Engineer: The site on this bacterial CBS domain protein is a leucine-rich helical surface bordered by charged side chains, so a binder has to cover the greasy part while accommodating the charges.

The target is: MSIGQFCIRDTVIVDKDDTIVEAAKVMRAHHVGSVVVVEEAEGGCKPLGILTDRDLVVEILAEEVAPDAVTVGDVMSFELVTAQEQDGLWETLQRMRAHGVRRIPVVDERGLLVGIISADDYLEILAGELGELARLLAREKGREEQARSA

The starting minibinder is: MSEEEFRRFNELLERLLEVLRVVRESGDEEFARRAEERMELAREFMRRLEEMAEEDPEEDDEELEELEFRFLEAMMEFMELVAEFIFSDRQ

Predicted complex (target, then binder):
């Protein structure tokens, strides 16, 4: 099982020069708590960092700054941790834990943004995979019972 | 923790119980014991998550975040154990 199979490909992005007000509007419009900060590159976008709604709240409240004067680049996380499409789910989860990040951008071999995955996405992935195992076991039992009854 | 997230945890636990019943019926006592150990660990993490969500709904608890990661890791280990059981018997 690889990250490329399970990552969220409809990724919400912003530019580092956008204001935090613009970023907040993007988060609200797309119903997301985080966005990937990118720069354009040939063939796609390269991730620079992640901005969360928590980052916005803490920065604004703690600093009492005028929100329309602050850019995404001013507040975004500077530690960039990424996963590649071919990385395993286990390896990626351990990387997220080791770096203390709940969200990780997924990139291709060229470093271009492909998607994003979060710790919460792992709940959905695991429920789906375990559900498949349960259905496999139930199908084997149901086939045996039908063969006996038929 | 949101209602949606809590619902996902409970759905996952129900799936675990379904799989564990089949493991118990397998007749492989050592495998069943190992699977039940993983299940008890998952229940403990889930219980802790519920307690923390009810007592203090504050979101920025590093302990809660670490507990969620440990729960996810335990679930992935359980899935590997069950998958090995299912597919190894078919060889």
């Amino acid at each position: 099982m690889s990250i490329g199979q399970f990552c969220i490909r409809d990724t919400v992005i912003v530019d580092k020069d956008d204001t935090i007000v613009e970023a907040a509007k993007v988060m609200r419009a797309h119903h997301v708590g985080s966005v990937v900060v990118v720069e354009e590159a040939e063939g796609g976008c390269k991730p620079l960092g992640i901005l969360t709604d928590r980052d916005l709240v803490v920065e604004i409240l703690a600093e009492e700054v005028a929100p329309d004067a602050v850019t995404v680049g001013d507040v975004m996380s500077f530690e960039l941790v990424t996963a590649q499409e071919q990385d395993g789910l286990w390896e990626t989860l351990q990387r997220m834990r080791a770096h203390g990040v709940r969200r990780i951008p997924v990139v291709d071999e060229r470093g271009l943004l492909v998607g994003i995955i979060s710790a919460d996405d792992y709940l959905e992935i695991l429920a789906g995979e375990l559900g498949e195992l349960a259905r496999l076991l139930a199908r084997e039992k149901g086939r045996e019972e039908q063969a006996r009854s038929a | 923790m949101s209602e949606e997230e809590f619902r996902r945890f409970n759905e996952l636990l129900e799936r675990l119980l379904e799989v564990l019943r089949v493991v118990r019926e397998s007749g492989d006592e050592e495998f069943a014991r190992r699977a039940e150990e993983r299940m008890e660990l998952a229940r403990e993490f889930m219980r802790r998550l519920e307690e923390m969500a009810e007592e203090d709904p504050e979101e920025d608890d590093e302990e809660l975040e670490e507990l969620e990661f440990r729960f996810l890791e335990a679930m992935m280990e359980f899935m590997e154990l069950v998958a090995e059981f299912i597919f190894s018997d078919r060889q």

Analyst: All structures and effects here come from computer prediction and may not reflect real binding. Mutations are always in the binder, and the residues they contact belong to the target. Each mutant is compared with the parent, the best design so far.

Engineer: Take E18D, E59D and F69M. Glu18 grazes Ala134, Glu59 has no steady partner, and Phe69 lies against Leu93, Met96, Arg97 and Ala119. What is the expected effect on binding?

Analyst: It is expected to weaken. The aspartates change little, but Met69 loses Leu93 and Ala119, and the binder's Met76 loses Leu89 and Tyr122. The ring probably fills this hollow better than a flexible chain.

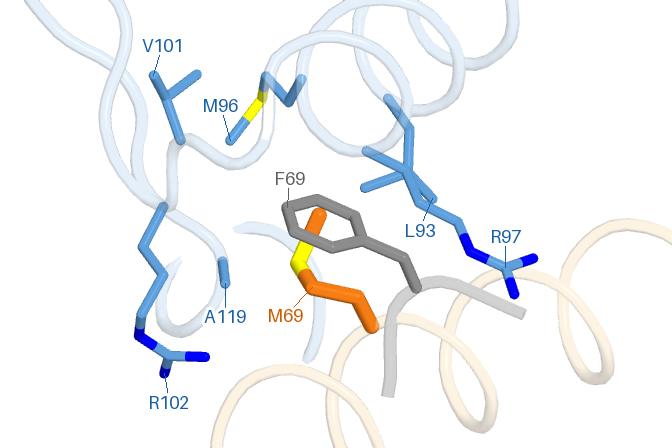
F69M near target Leu93, Met96 and Arg97, with the old side chain gray, the new one orange and target residues blue. The close-ups each come from a single predicted structure, whose polar contacts are dashed; some don't hold up in repeat predictions, and the text doesn't count them.

Engineer: Glu68 pairs with Arg102, and Met76 touches Leu89, Trp90, Tyr122 and Leu126. Do E68L and M76F undermine the parent?

Analyst: No, they are predicted to build on it, and this becomes the parent. Leu68 gives up the salt bridge, while Phe76 keeps methionine's partners and adds Leu93. Fuller hydrophobic packing may explain the gain, though neither mutation is isolated.

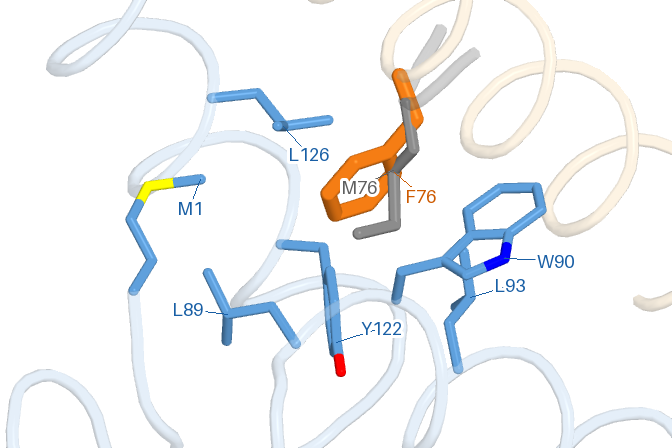
M76F among target Leu89, Trp90, Leu93, Tyr122 and Leu126.

Engineer: Glu5 pairs with Arg102 but sits near the like-charged Asp120, and Val19 touches Leu130 and Ala134. What do E5Q and V19L do to affinity?

Analyst: Predicted affinity stays about level, so the parent stands. Gln5 exchanges the salt bridge for a hydrogen bond to Asp120, and Leu19 swaps Leu130 for Leu133. Both look like even trades.

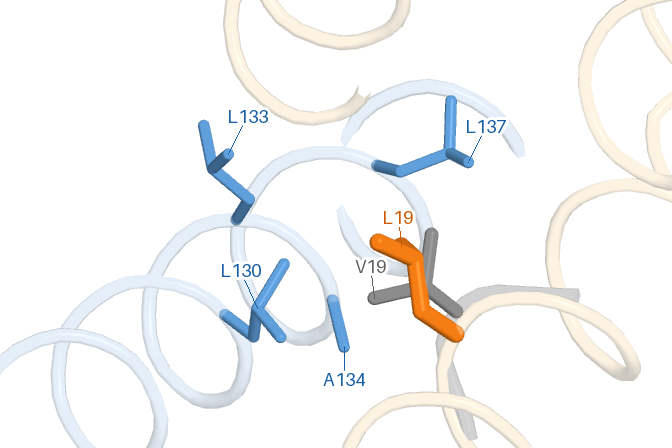
V19L beside target Leu130, Leu133 and Ala134.

Engineer: Glu66 pairs with Arg97, Leu72 nestles among Leu93, Ala119, Tyr122 and Leu123, and Ala83 brushes Leu133. Are E66K, L72F and A83G likely to strengthen binding?

Analyst: No, predicted binding drops sharply. Lys66 loses the salt bridge, Phe72 trades Ala119 for Leu126, and Gly83 loses touch. Charge repulsion, crowding and a glycine-loosened helix could all contribute.

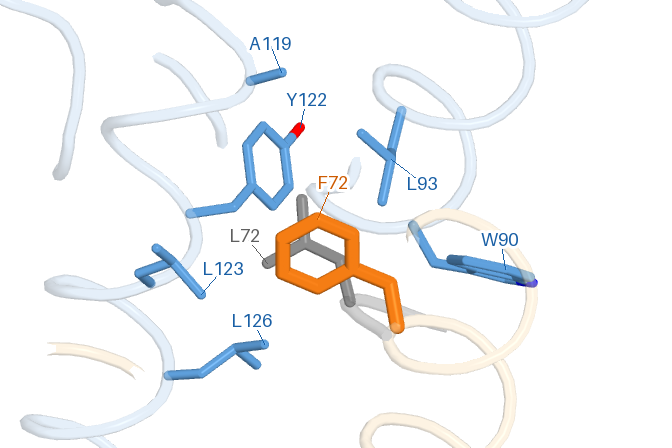
L72F among target Leu93, Ala119, Tyr122, Leu123 and Leu126.

Engineer: Glu73 lies against Trp90 and pairs with Arg97, Ile86 touches Leu133, Leu136 and Leu137, and Arg90 skims Glu140. Say whether E73I, I86V and R90N raise binding.

Analyst: They don't; predicted binding is flat, and the parent stays. Ile73 loses the salt bridge but gains Leu93, Val86 loses Leu133, and Asn90 hydrogen-bonds to Glu140. Gains and losses seem to cancel.

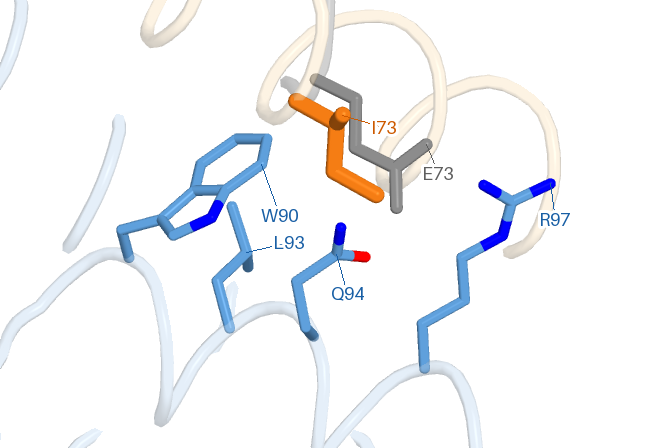
E73I near target Trp90, Leu93 and Arg97.

Engineer: Glu5 still pairs with Arg102, Leu12 covers Leu123, Leu126, Ala127 and Leu130, and Val23 grazes Leu137. How should E5A, L12D and V23K affect binding?

Analyst: It is expected to fall steeply. Ala5 loses contact, and Asp12 touches only Leu130 and Gly131, although Lys23 pairs with Glu144. Placing a carboxylate on a hydrophobic surface is probably the main cost.

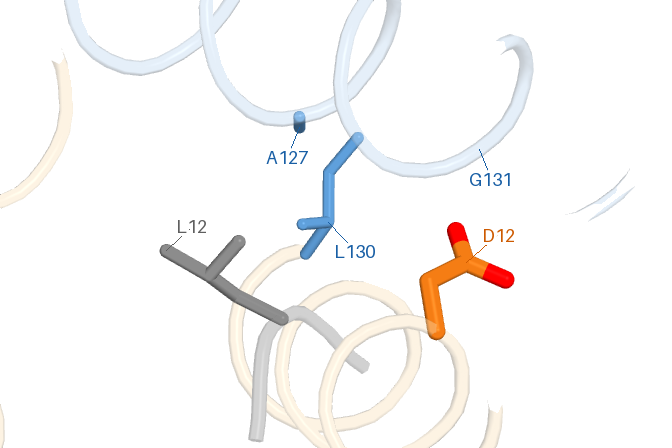
L12D near target Ala127, Leu130 and Gly131, with the old binder laid onto the new pose.

Engineer: Val22 touches Leu137, Glu66 pairs with Arg97, and Arg90 skims Glu140. Do V22Q, E66D and R90L undercut the parent?

Analyst: No, they improve predicted binding and are carried forward. Gln22 keeps Leu137 and hydrogen-bonds to the backbone of Ala134 and Ala138. Asp66 retains the salt bridge and Leu90 makes only glancing contact, so glutamine's reach and amide are the likeliest help.

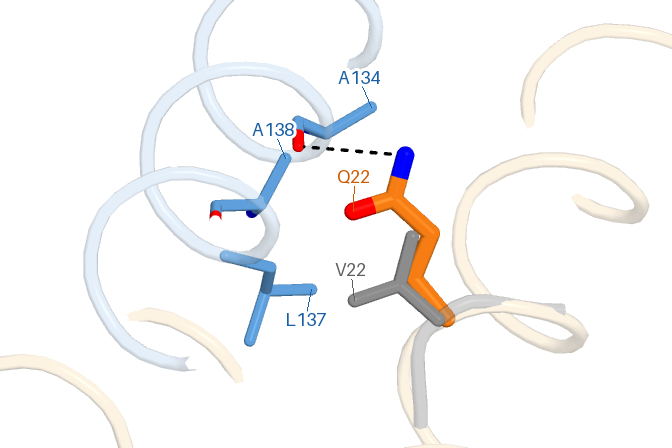
V22Q beside target Ala134, Leu137 and Ala138.

Engineer: Arg8 binds Glu124 and the Asp120 backbone, both it and Phe9 touch Leu123, and Phe76 fills the patch around Trp90. What do R8Y, F9T and F76L do to affinity?

Analyst: They reduce predicted affinity. Tyr8 loses those polar bonds, Thr9 hardly reaches Leu123, and Leu76 loses Tyr122. Smaller side chains at binder positions 9 and 76 probably cover too little surface.

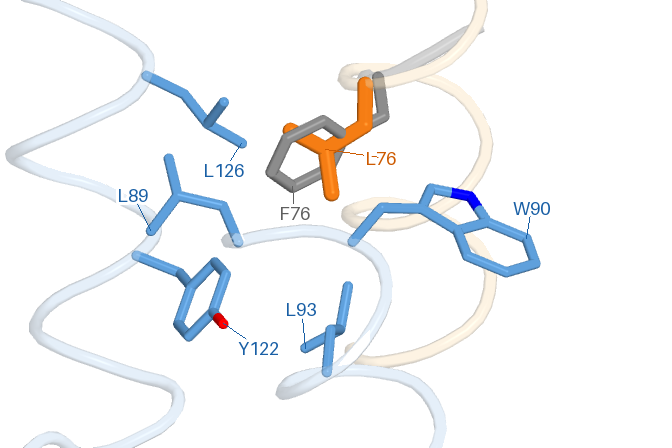
F76L among target Leu89, Trp90, Leu93, Tyr122 and Leu126.

Engineer: Gln22 holds the target backbone, while Leu72 and Phe76 share Leu93 and Tyr122. Are Q22Y, L72E and F76H likely to strengthen binding?

Analyst: No, the prediction is far worse. The binder cannot be placed reliably, so there are no contacts to read. Burying a charge and a polar ring in the greasy patch is a plausible cause.

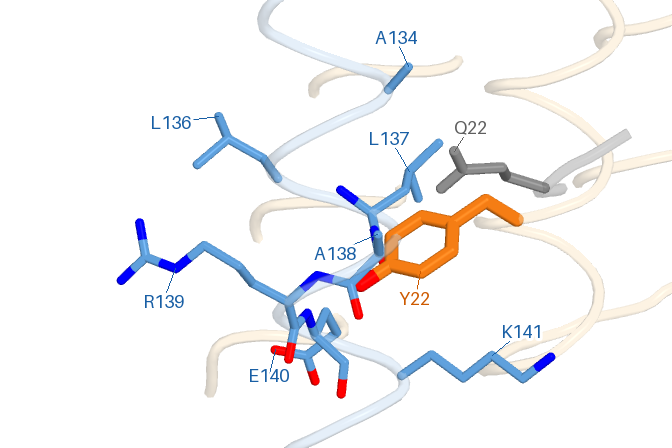
Q22Y near target Ala134, Leu137 and Ala138, with the mutant laid onto the parent's pose.

Engineer: Phe71 rests against Leu123, and Leu90 skims Glu140 and Arg143. Say whether F71M and L90R raise binding.

Analyst: They don't; modelled binding is about the same, so neither is kept. Met71 only brushes Leu123. Arg90 pairs with Glu140 but sits near Arg143, which may offset the attraction.

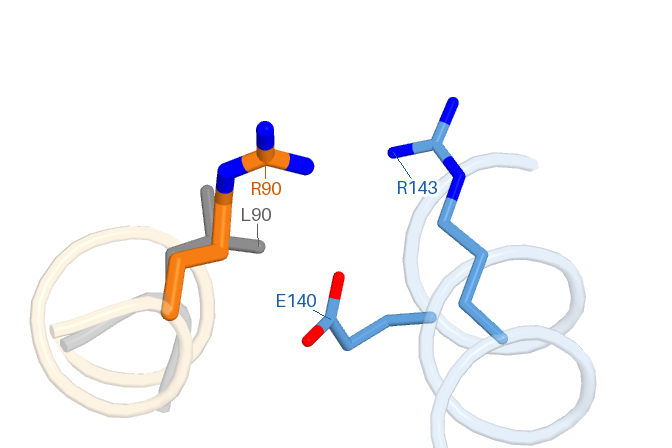
L90R beside target Glu140 and Arg143.

Engineer: Glu5 pairs with Arg102, Arg15 lies across Ala127 and Leu130, and Leu17 has no steady partner. What is expected from E5Q, R15E and L17A?

Analyst: Much weaker predicted binding. Gln5 hydrogen-bonds to Asp120, Glu15 hardly meets the target, and Ala17 stays clear. E5Q was tolerated earlier, which points to losing arginine's long chain and positive charge, or to Leu17 supporting the binder's fold.

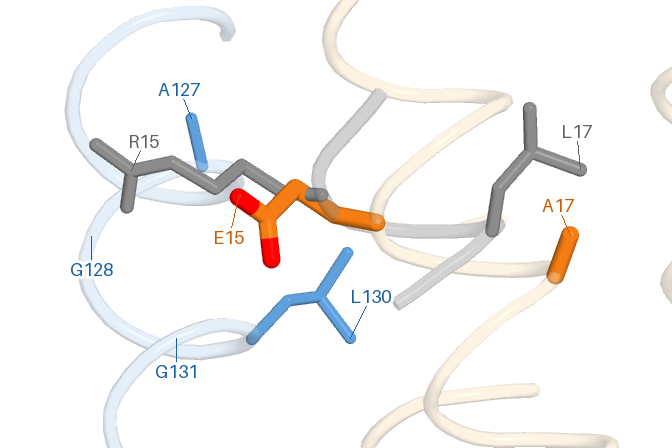
R15E and L17A with target Ala127, Leu130 and Gly131.

Engineer: Glu5 and Arg15 have those same partners, and Leu72 sits between Leu93 and Leu123. Do E5I, R15N and L72F undermine the parent?

Analyst: Yes, the prediction is much poorer, with no dependable placement. Both mutants carrying Phe72 fare badly, suggesting a leucine-sized space, though each has other mutations that could be responsible.

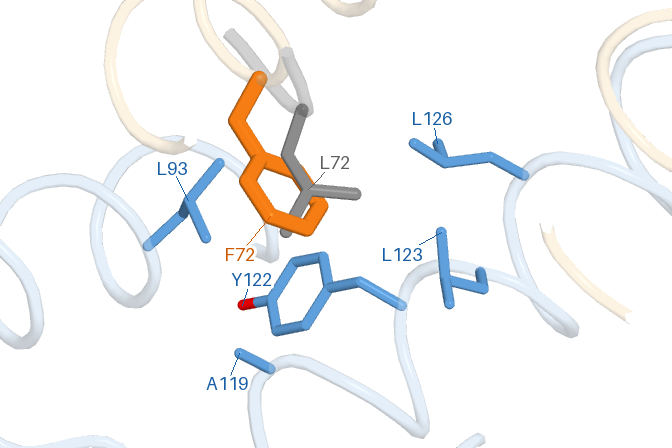
L72F near target Leu93, Tyr122 and Leu123, with the mutant laid onto the parent's pose.

Engineer: Arg15 covers Ala127 and Leu130, Leu16 brushes Leu130, and Phe69 occupies the hollow by Met96 and Arg97. What do R15V, L16E and F69R do to affinity?

Analyst: Predicted affinity falls heavily, and the binding position is uncertain. Arg69 would bring positive charge beside the target's Arg97, and Glu16 would put a charge near Leu130, but blame cannot be apportioned.

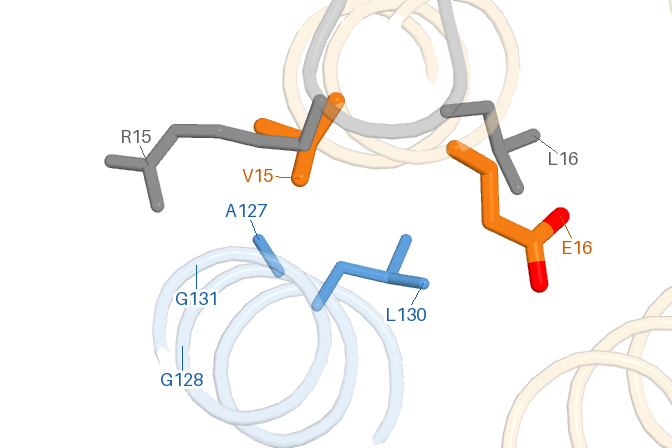
R15V and L16E near target Ala127 and Leu130, with the mutant laid onto the parent's pose.

Engineer: Met75 grazes Leu126 and Leu130, Met79 touches both plus Glu129 and Leu133, and Val82 meets Leu133 and Leu137. Are M75L, M79R and V82L likely to strengthen binding?

Analyst: Yes, that is the prediction, and this becomes the parent. Leu75 settles against Leu126 and Leu130, and Leu82 keeps Leu133. Arg79 lies along Met1 and Leu130 and pairs with Glu129. Arginine probably suits this border, offering both a hydrocarbon stem and a charged tip, though the credit may be shared.

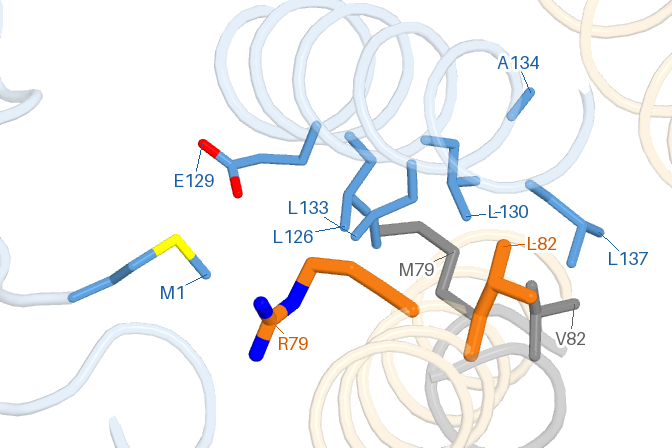
M79R and V82L near target Met1, Glu129, Leu130 and Leu133.

Engineer: Leu12 now touches Leu123 and Glu124, Leu82 meets Leu133, and Leu90 skims Glu140. Say whether L12K, L82K and L90E raise binding.

Analyst: They don't; they lower predicted binding. Lys12 keeps its neighbors and Lys82 pairs with Glu129 and Glu132, but Glu90 loses contact and the binder's Arg8 loses its bridges to Asp120 and Glu124. Lys12 may be competing with that arginine.

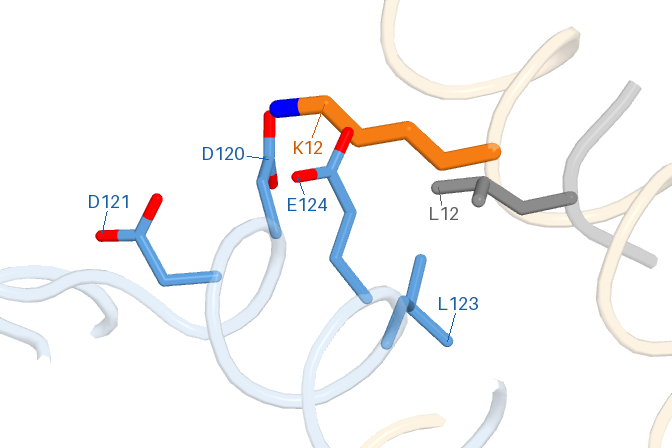
L12K near target Asp120, Leu123 and Glu124.

Engineer: Glu58 makes a backbone hydrogen bond with Arg54, Asp60 brushes Arg54, and Ile86 touches Leu133 and Leu136. What should E58D, D60E and I86V do?

Analyst: Little effect is expected, and the parent stays. These conservative swaps all keep their contacts.

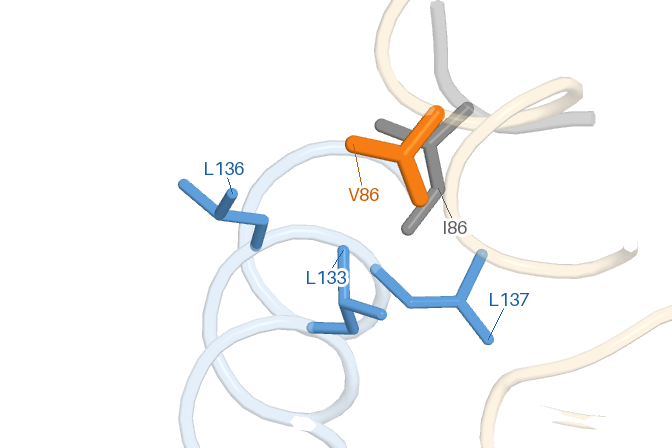
I86V beside target Leu133, Leu136 and Leu137.

Engineer: Val23 touches Ala134, Glu44 has no steady partner, and Glu58 holds Arg54. Do V23R, E44D and E58D undermine the parent?

Analyst: No, they are predicted to keep pace, without replacing it. Arg23 binds Glu140 and the Leu137 backbone, and neither aspartate makes steady contact. The binder shifts, and its Glu5 and Arg8 lose bridges to Arg103 and Asp120, perhaps cancelling the gain.

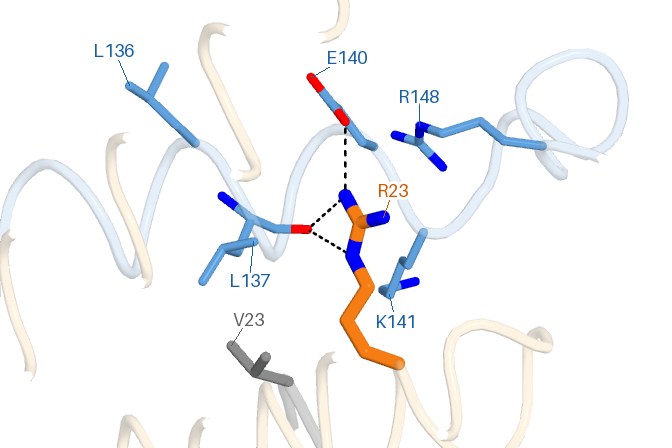
V23R near target Leu137 and Glu140, with the old binder laid onto the new pose.

Engineer: Arg8 pairs with Asp120 and Glu124, Glu65 skims the loop at Gly100, and Asp66 pairs with Arg97. What do R8Y, E65Q and D66E do to affinity?

Analyst: They leave predicted affinity roughly unchanged and are not kept. Tyr8 hydrogen-bonds to Glu124, Gln65 bonds to the Gly100 backbone, and Glu66 keeps the bridge. Tolerance of Tyr8 here suggests that F9T or F76L caused the earlier loss, although the parent differed.

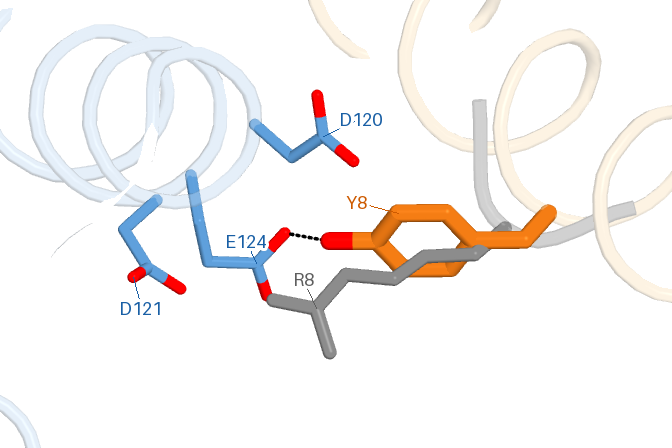
R8Y near target Asp120 and Glu124.

Engineer: Which design comes out best, and what does this target want?

Analyst: The best carries V22Q, E66D, E68L, M75L, M76F, M79R, V82L and R90L. It is predicted to bind far better than the start, with a confidently modelled interface.

Its sequence is: MSEEEFRRFNELLERLLEVLRQVRESGDEEFARRAEERMELAREFMRRLEEMAEEDPEEDDEELEDLLFRFLEALFEFRELLAEFIFSDLQ

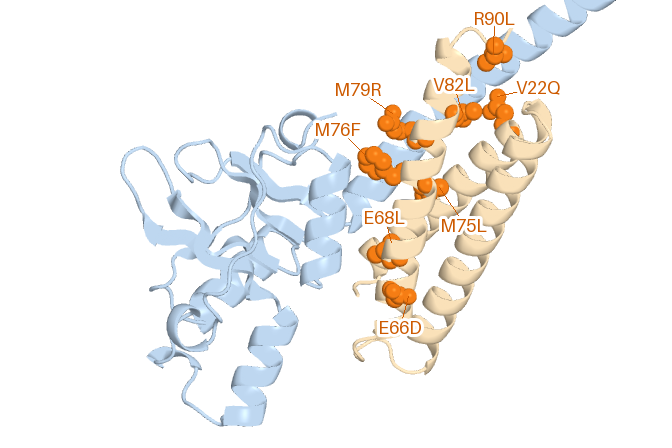
The final complex, with the target pale blue, the binder pale orange and side chains that differ from the start as orange spheres.

Analyst: The predictions favor a hydrophobic face on the binder's third helix: phenylalanine at 69 and 76 and leucine at 72 and 75, covering the target's Trp90, Leu93, Tyr122 and Leu126. On the first helix they favor Phe9 and Leu12 against the target's Leu123, Arg15 over its Ala127, and Gln22 beside its Ala134.

At the border, they favor either acid at binder position 66 facing the target's Arg97, and arginine at 79 facing its Glu129. Binder positions 8, 73 and 86 appear more forgiving, and new salt bridges alone do not assure a gain. Since the mutations came in groups, these preferences are inferences. The predictions argue against charge at binder positions 12, 69 and 72, extra bulk at 72, and shorter side chains at 15 and 76.